Interviewer: The target is 8-oxo-dGTP diphosphatase from Candidatus Ornithospirochaeta.

Target sequence: MVERITTAGIAIKDGKVFVAHRIEGGALSGMWEFPGGKNRYGESEEDTLRREYLEELGIDIEVGELFTSFDFTNKDKLYHLKAYFVSHLSTSYSLSVHTETRWVTSQELEKLEMGGSDGKIRSKLVPFLLNS

Starting minibinder: MITKEEVDAMTYDELKKLIDELEDELVEIVSKVRKEGPSSFTEEDRENLKRIIYEYKLVLKRMGELFPGPKKYFPLGKEDLYKLLAQ

Designer: All structures here are computer models, and the effects on binding are predicted from those models rather than measured.

Interviewer: What happens with Y56W in the binder's third helix and G77W in a loop?

Designer: Predicted binding is about the same. The tryptophans turn glancing contacts into fuller ones, W56 with target R40 and W77 with target Y41. The extra contact brings no evident benefit, so the starting design stays.

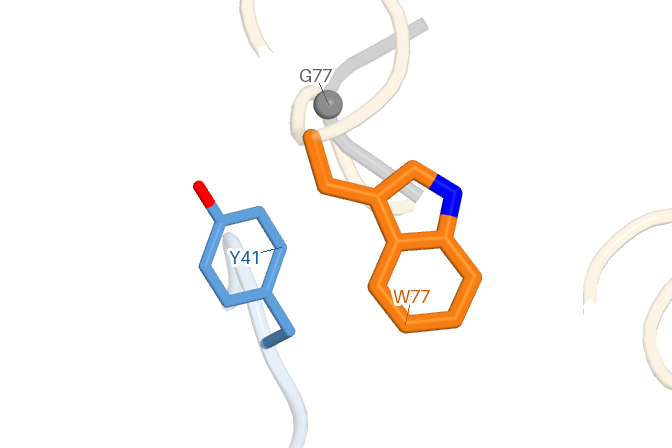
Close-up of G77W near target Y41, with the old side chain gray, the new one orange and target residues blue. Dashes in these pictures mark polar contacts in a single prediction; some don't hold up in repeat predictions, and the text doesn't count them.

Interviewer: And R34A in the second helix with P70A in the fourth?

Designer: Predicted binding is stronger. Position 34 makes no lasting target contact either way, but A70 rests against target L54, which the proline did not. Binder Y73 also reaches that leucine, and binder P75 meets target E43. Removing proline may let the helix settle closer, though neither replacement is tested alone. Both carry forward into the best design so far.

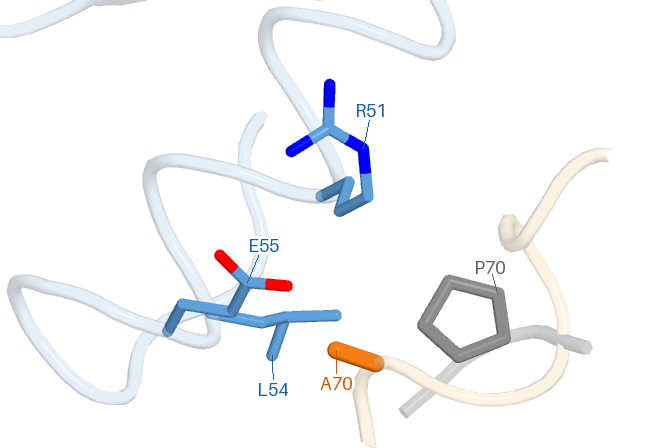
P70A with target R51, L54 and E55, the old binder overlaid on the new pose.

Interviewer: How about L26F in the second helix with Y73G in the fourth?

Designer: Predicted binding is much weaker, and the pair is dropped. F26 lies against target Y41, as the leucine did. Binder Y73 covered target D47, R50, R51 and L54, and glycine holds none of them. Losing that broad ring is a plausible cause, although the phenylalanine could contribute.

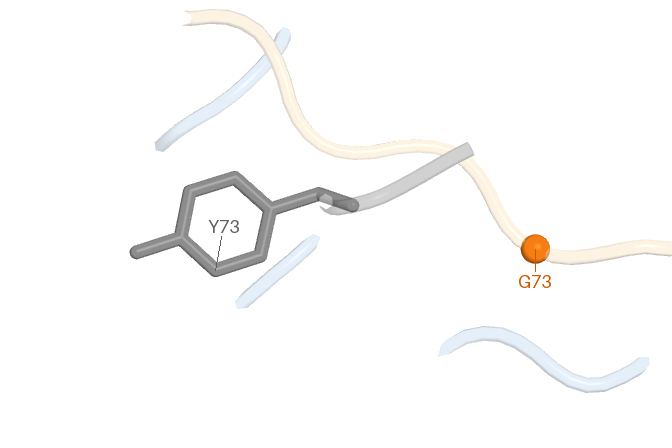
Y73G, with the old binder overlaid on the new pose.

Interviewer: What does D80E do in the fifth helix?

Designer: It leaves predicted binding essentially unchanged. The longer glutamate still touches target Y41 but loses the aspartate's hydrogen bond to it, suggesting that this bond matters little. D80 stays.

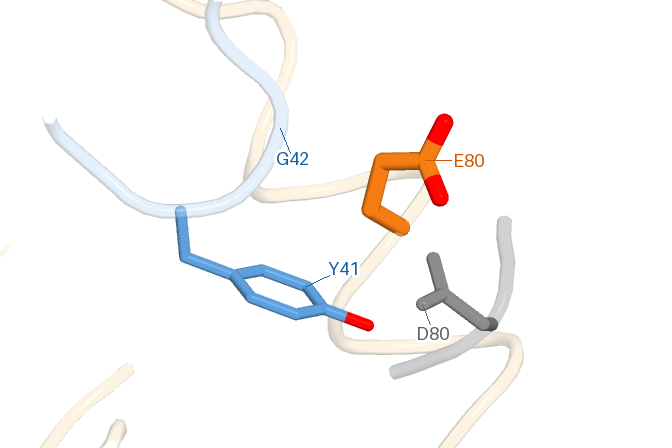
D80E with target Y41 and G42, the old binder overlaid on the new pose.

Interviewer: And E23R, in the second helix?

Designer: Predicted binding is sharply reduced. Binder E23 nestled among target R4, R40 and Y41, hydrogen bonding to the tyrosine's backbone. Arginine bonds to the backbone of target E3 instead and brings positive charge beside target R4, which also loses its salt bridge with binder D24. This basic patch appears to favor the acid, which is retained.

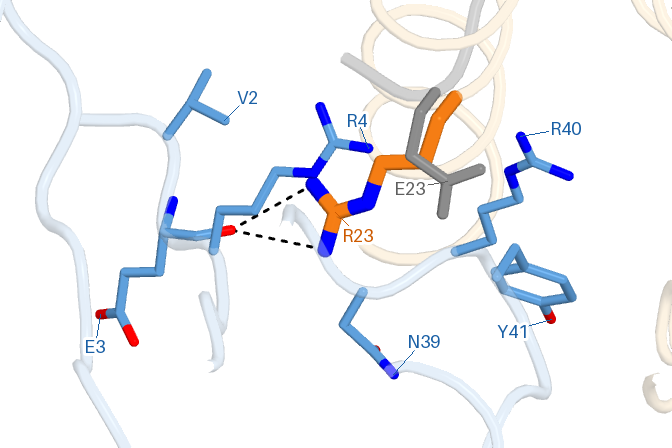
E23R among target E3, R4, R40 and Y41.

Interviewer: What about L60F in the third helix?

Designer: There is no real change in predicted binding. Phenylalanine leans on target R40, which leucine only grazed. As with the earlier tryptophans, more bulk here offers no clear advantage, and L60 remains.

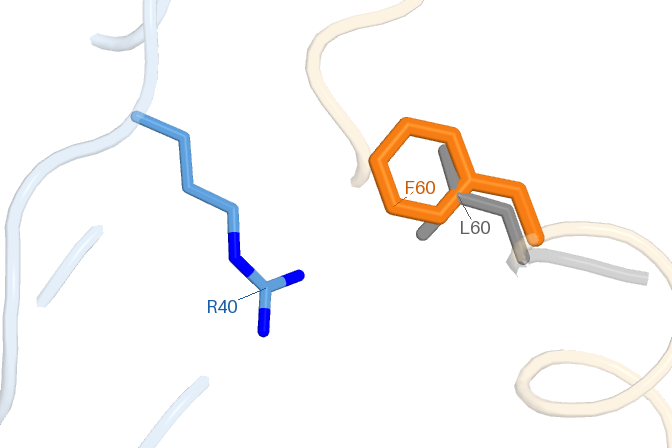
L60F beside target R40.

Interviewer: How does Y73K fare in the fourth helix?

Designer: Predicted binding is far weaker. Lysine keeps none of the tyrosine's contacts with target D47, R50, R51 and L54. This single replacement shows that the position matters. A flat ring can lie across leucine and the hydrocarbon portions of arginines, whereas lysine is flexible and may be repelled by them. Y73 stays.

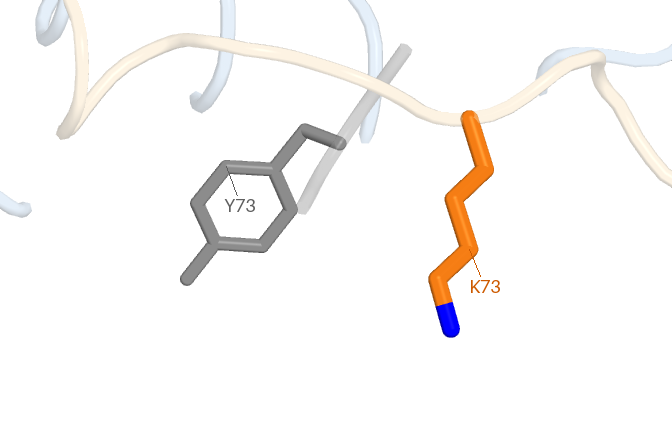
Y73K, with the old binder overlaid on the new pose.

Interviewer: What if D20W in the second helix is combined with A70K in the fourth?

Designer: Together they greatly reduce predicted binding. Binder D20 formed salt bridges with target R4, K38 and K77, while the uncharged tryptophan merely rests against that K38. K70 also only brushes target L54, where alanine sat snugly. Either loss could matter, and neither replacement is kept.

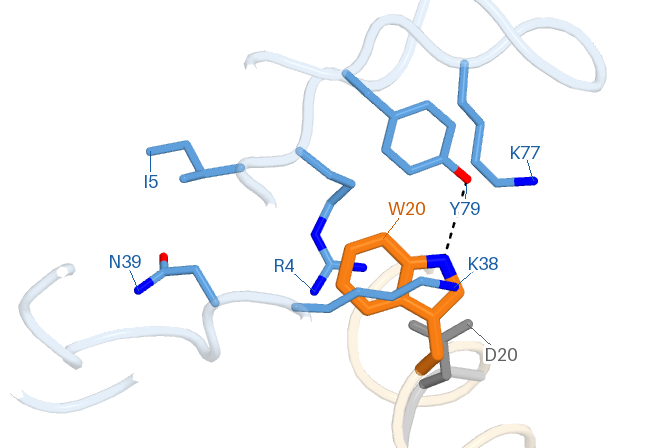
D20W with target R4, K38 and K77.

Interviewer: And Y73I?

Designer: Predicted binding is weaker. Isoleucine touches target D47 but gives up target R50, R51 and L54. The penalty is smaller than with lysine, so a hydrophobic side chain may partly substitute, but it seems to lack the ring's reach. The best design so far keeps tyrosine.

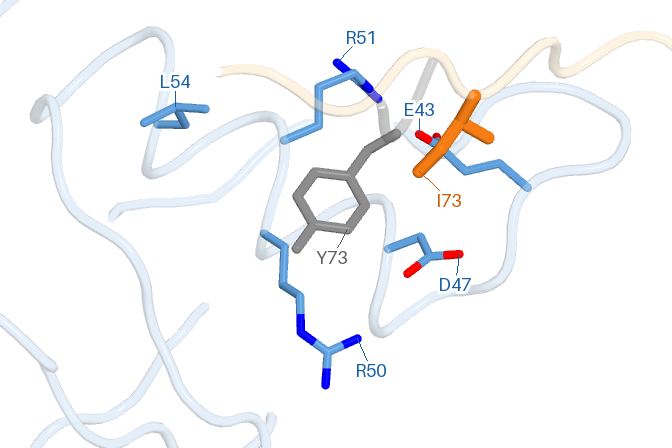
Y73I near target D47, R50, R51 and L54.

Interviewer: What comes of pairing L26F with F67Q in a loop?

Designer: The pair reduces predicted binding. F26 again stays against target Y41. Q67 preserves the phenylalanine's contact with target E55 and adds hydrogen bonds to the backbone of target E55 and S94. However, binder Y12 loses its hydrogen bond to that glutamate and its contact with target V97. The new bonds may not repay those losses, and both replacements are set aside.

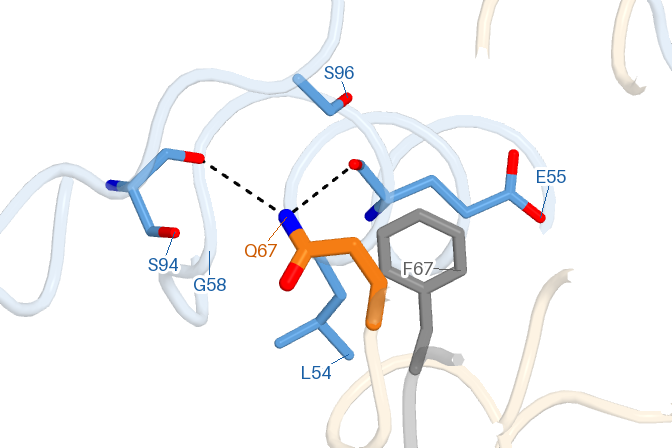
F67Q with target L54, E55 and S94.

Interviewer: How about E23P in the second helix and K78V in a loop?

Designer: Predicted binding is much weaker, so neither is adopted. P23 touches target Y41 but loses the glutamate's backbone hydrogen bond and its contacts with target R4 and R40. V78 gives up the lysine's contacts with target Y41 and G42. The binder's other contacts around that tyrosine rearrange, perhaps because proline distorts the helix, though the two effects cannot be separated.

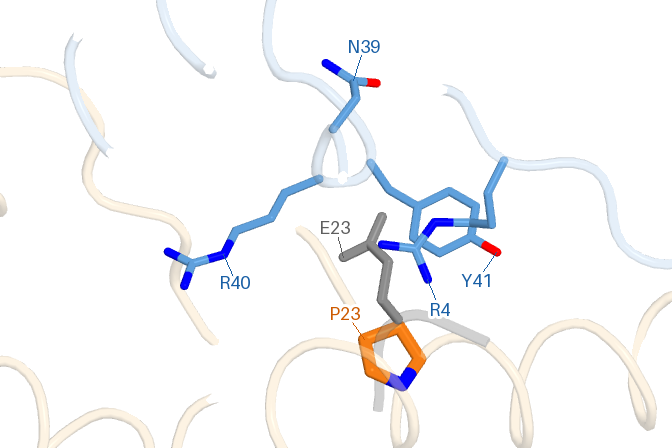
E23P with target R4, R40 and Y41.

Interviewer: What does F74Y do in the fourth helix?

Designer: It improves predicted binding. The ring still lies against target R51, and now also reaches target E55 and hydrogen bonds to it. Binder K78 gains a bond to the backbone of target Y41, while binder P75 loses contacts. The added hydroxyl probably helps by giving the acid a partner without sacrificing the ring. This variant becomes the best design so far.

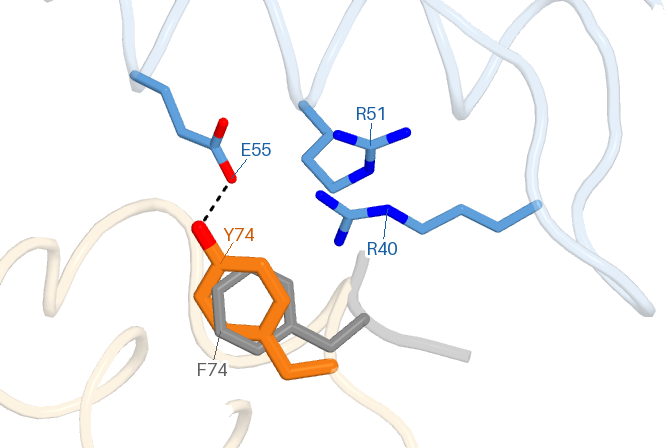
F74Y with target R40, R51 and E55.

Interviewer: And M63R in the third helix with L76K in a loop?

Designer: Predicted binding is far weaker. R63 forms a salt bridge with target E55, which methionine only skimmed, but sits near the like charge of target R40. Binder Y12 also loses its hold on target E55 and S96. Position 76 makes no lasting contact before or after. The new bridge may displace a better arrangement, and the pair is discarded.

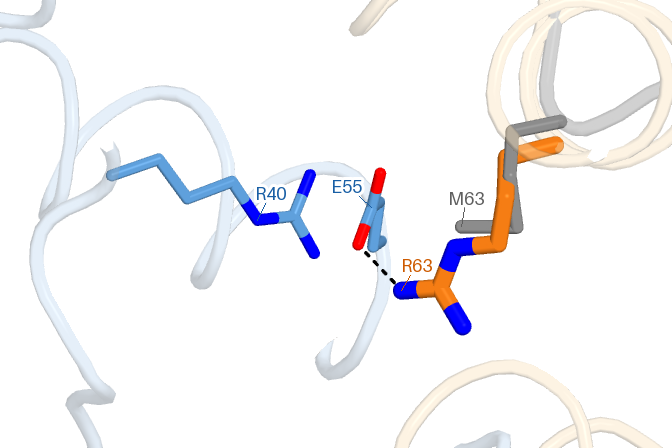
M63R with target R40 and E55.

Interviewer: What about Y74K?

Designer: Predicted binding is reduced. Lysine could in principle pair with target E55, but it finds no stable partner. The tyrosine's hydrogen bond and its contact with target R51 both disappear, suggesting that the rigid ring helps position the polar group. Y74 is retained.

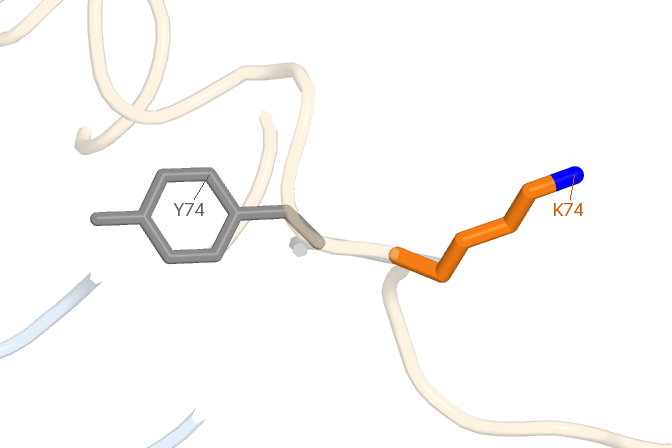
Y74K, with the old binder overlaid on the new pose.

Interviewer: How do D20E in the second helix and the loop replacement F67Y fare?

Designer: They give weaker predicted binding and are left out. E20 keeps the salt bridges to target R4 and K38 but not target K77, which also loses contact with binder D24. Y67 touches target E55 as phenylalanine did, without adding a hydrogen bond. The longer acid may fit less well, but its effect is not isolated.

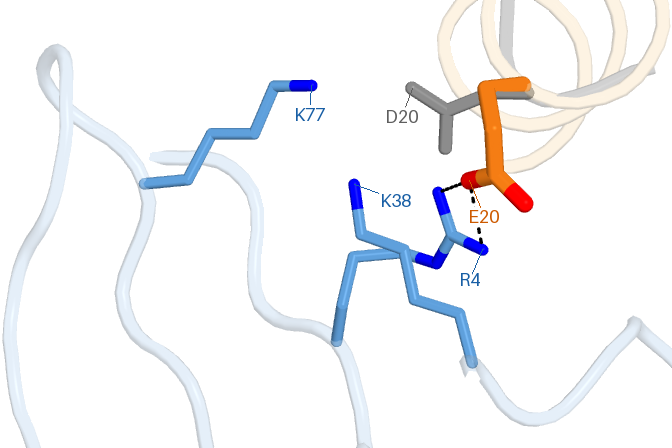
D20E with target R4, K38 and K77.

Interviewer: And K16R in the second helix with M63W in the third?

Designer: Predicted binding is greatly reduced. Binder K16 bridged target E52, E55 and E56, whereas arginine keeps only the last and lies near target R22, another positive charge. W63 presses against target E55 and hydrogen bonds to it, while binder Y12 loses that partner, as in the variant with M63R. Crowding is a possible explanation, alongside the lost bridges. K16 and M63 stay.

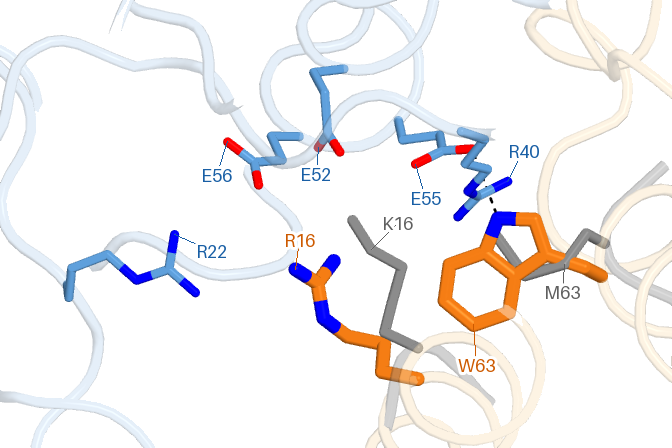
K16R and M63W with target R22, E52, E55 and E56.

Interviewer: What happens with Y56E in the third helix and G69R in the fourth?

Designer: Predicted binding is stronger, and both carry forward. E56 on the binder gives up the tyrosine's faint contact with target R40. Where glycine hardly reached target L54, R69 lies along it, hydrogen bonds to the backbone of target G58 and forms a salt bridge with target D60. These gains plausibly outweigh binder D20's lost bridges to target R4 and K77, though neither replacement is tested alone.

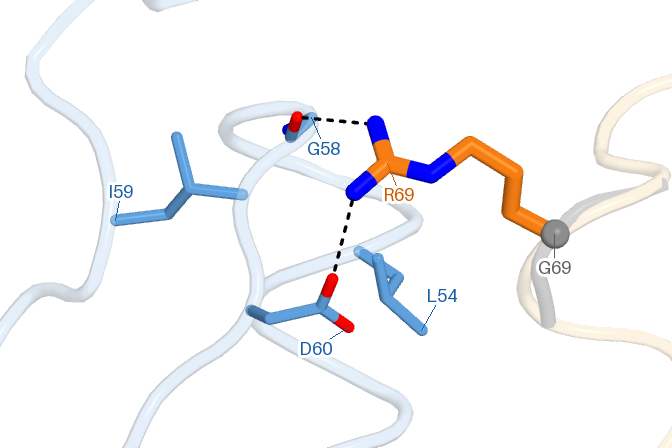
G69R with target L54, G58 and D60.

Interviewer: Which design is best overall?

Designer: The one carrying R34A, Y56E, G69R, P70A and F74Y. Its predicted binding is much stronger than the starting design's, and its interface is modelled with confidence.

Final sequence: MITKEEVDAMTYDELKKLIDELEDELVEIVSKVAKEGPSSFTEEDRENLKRIIYEEKLVLKRMGELFPRAKKYYPLGKEDLYKLLAQ

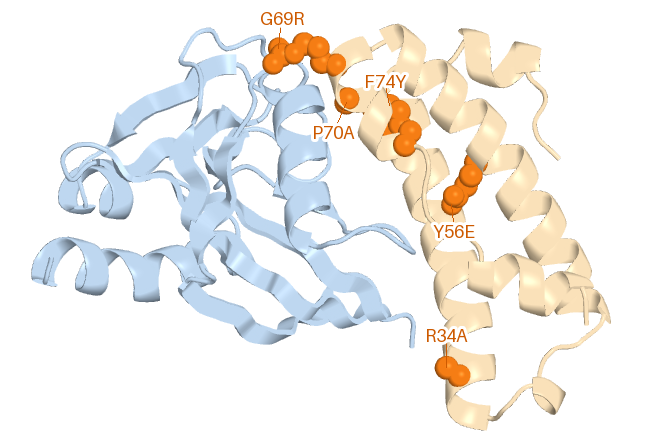
The whole final complex, with the target pale blue, the binder pale orange and side chains that differ from the start as orange spheres.

Interviewer: What does this target want from a binder?

Designer: The predictions favor tyrosines at binder positions 73 and 74, the first spanning target D47, R50, R51 and L54, the second linking target R51 and E55. Nearby, they favor a small A70 and a long, positive R69 reaching target D60, although each arrived with another replacement.

The favored designs also match charges, with binder D20, E23 and D24 facing the basic patch of target R4, K38, R40 and K77, and binder K16 meeting target E52 and E56. Binder Y12 and F67 hold target E55, while hydrophobic binder L26, V30 and L81 surround target Y41.

The predictions argue against removing either ring at 73 or 74, or reversing the charge at 23. More tentatively, they discourage proline at 23 and larger residues at 63 that may displace Y12. Extra bulk against target R40 or Y41 brings no clear predicted gain.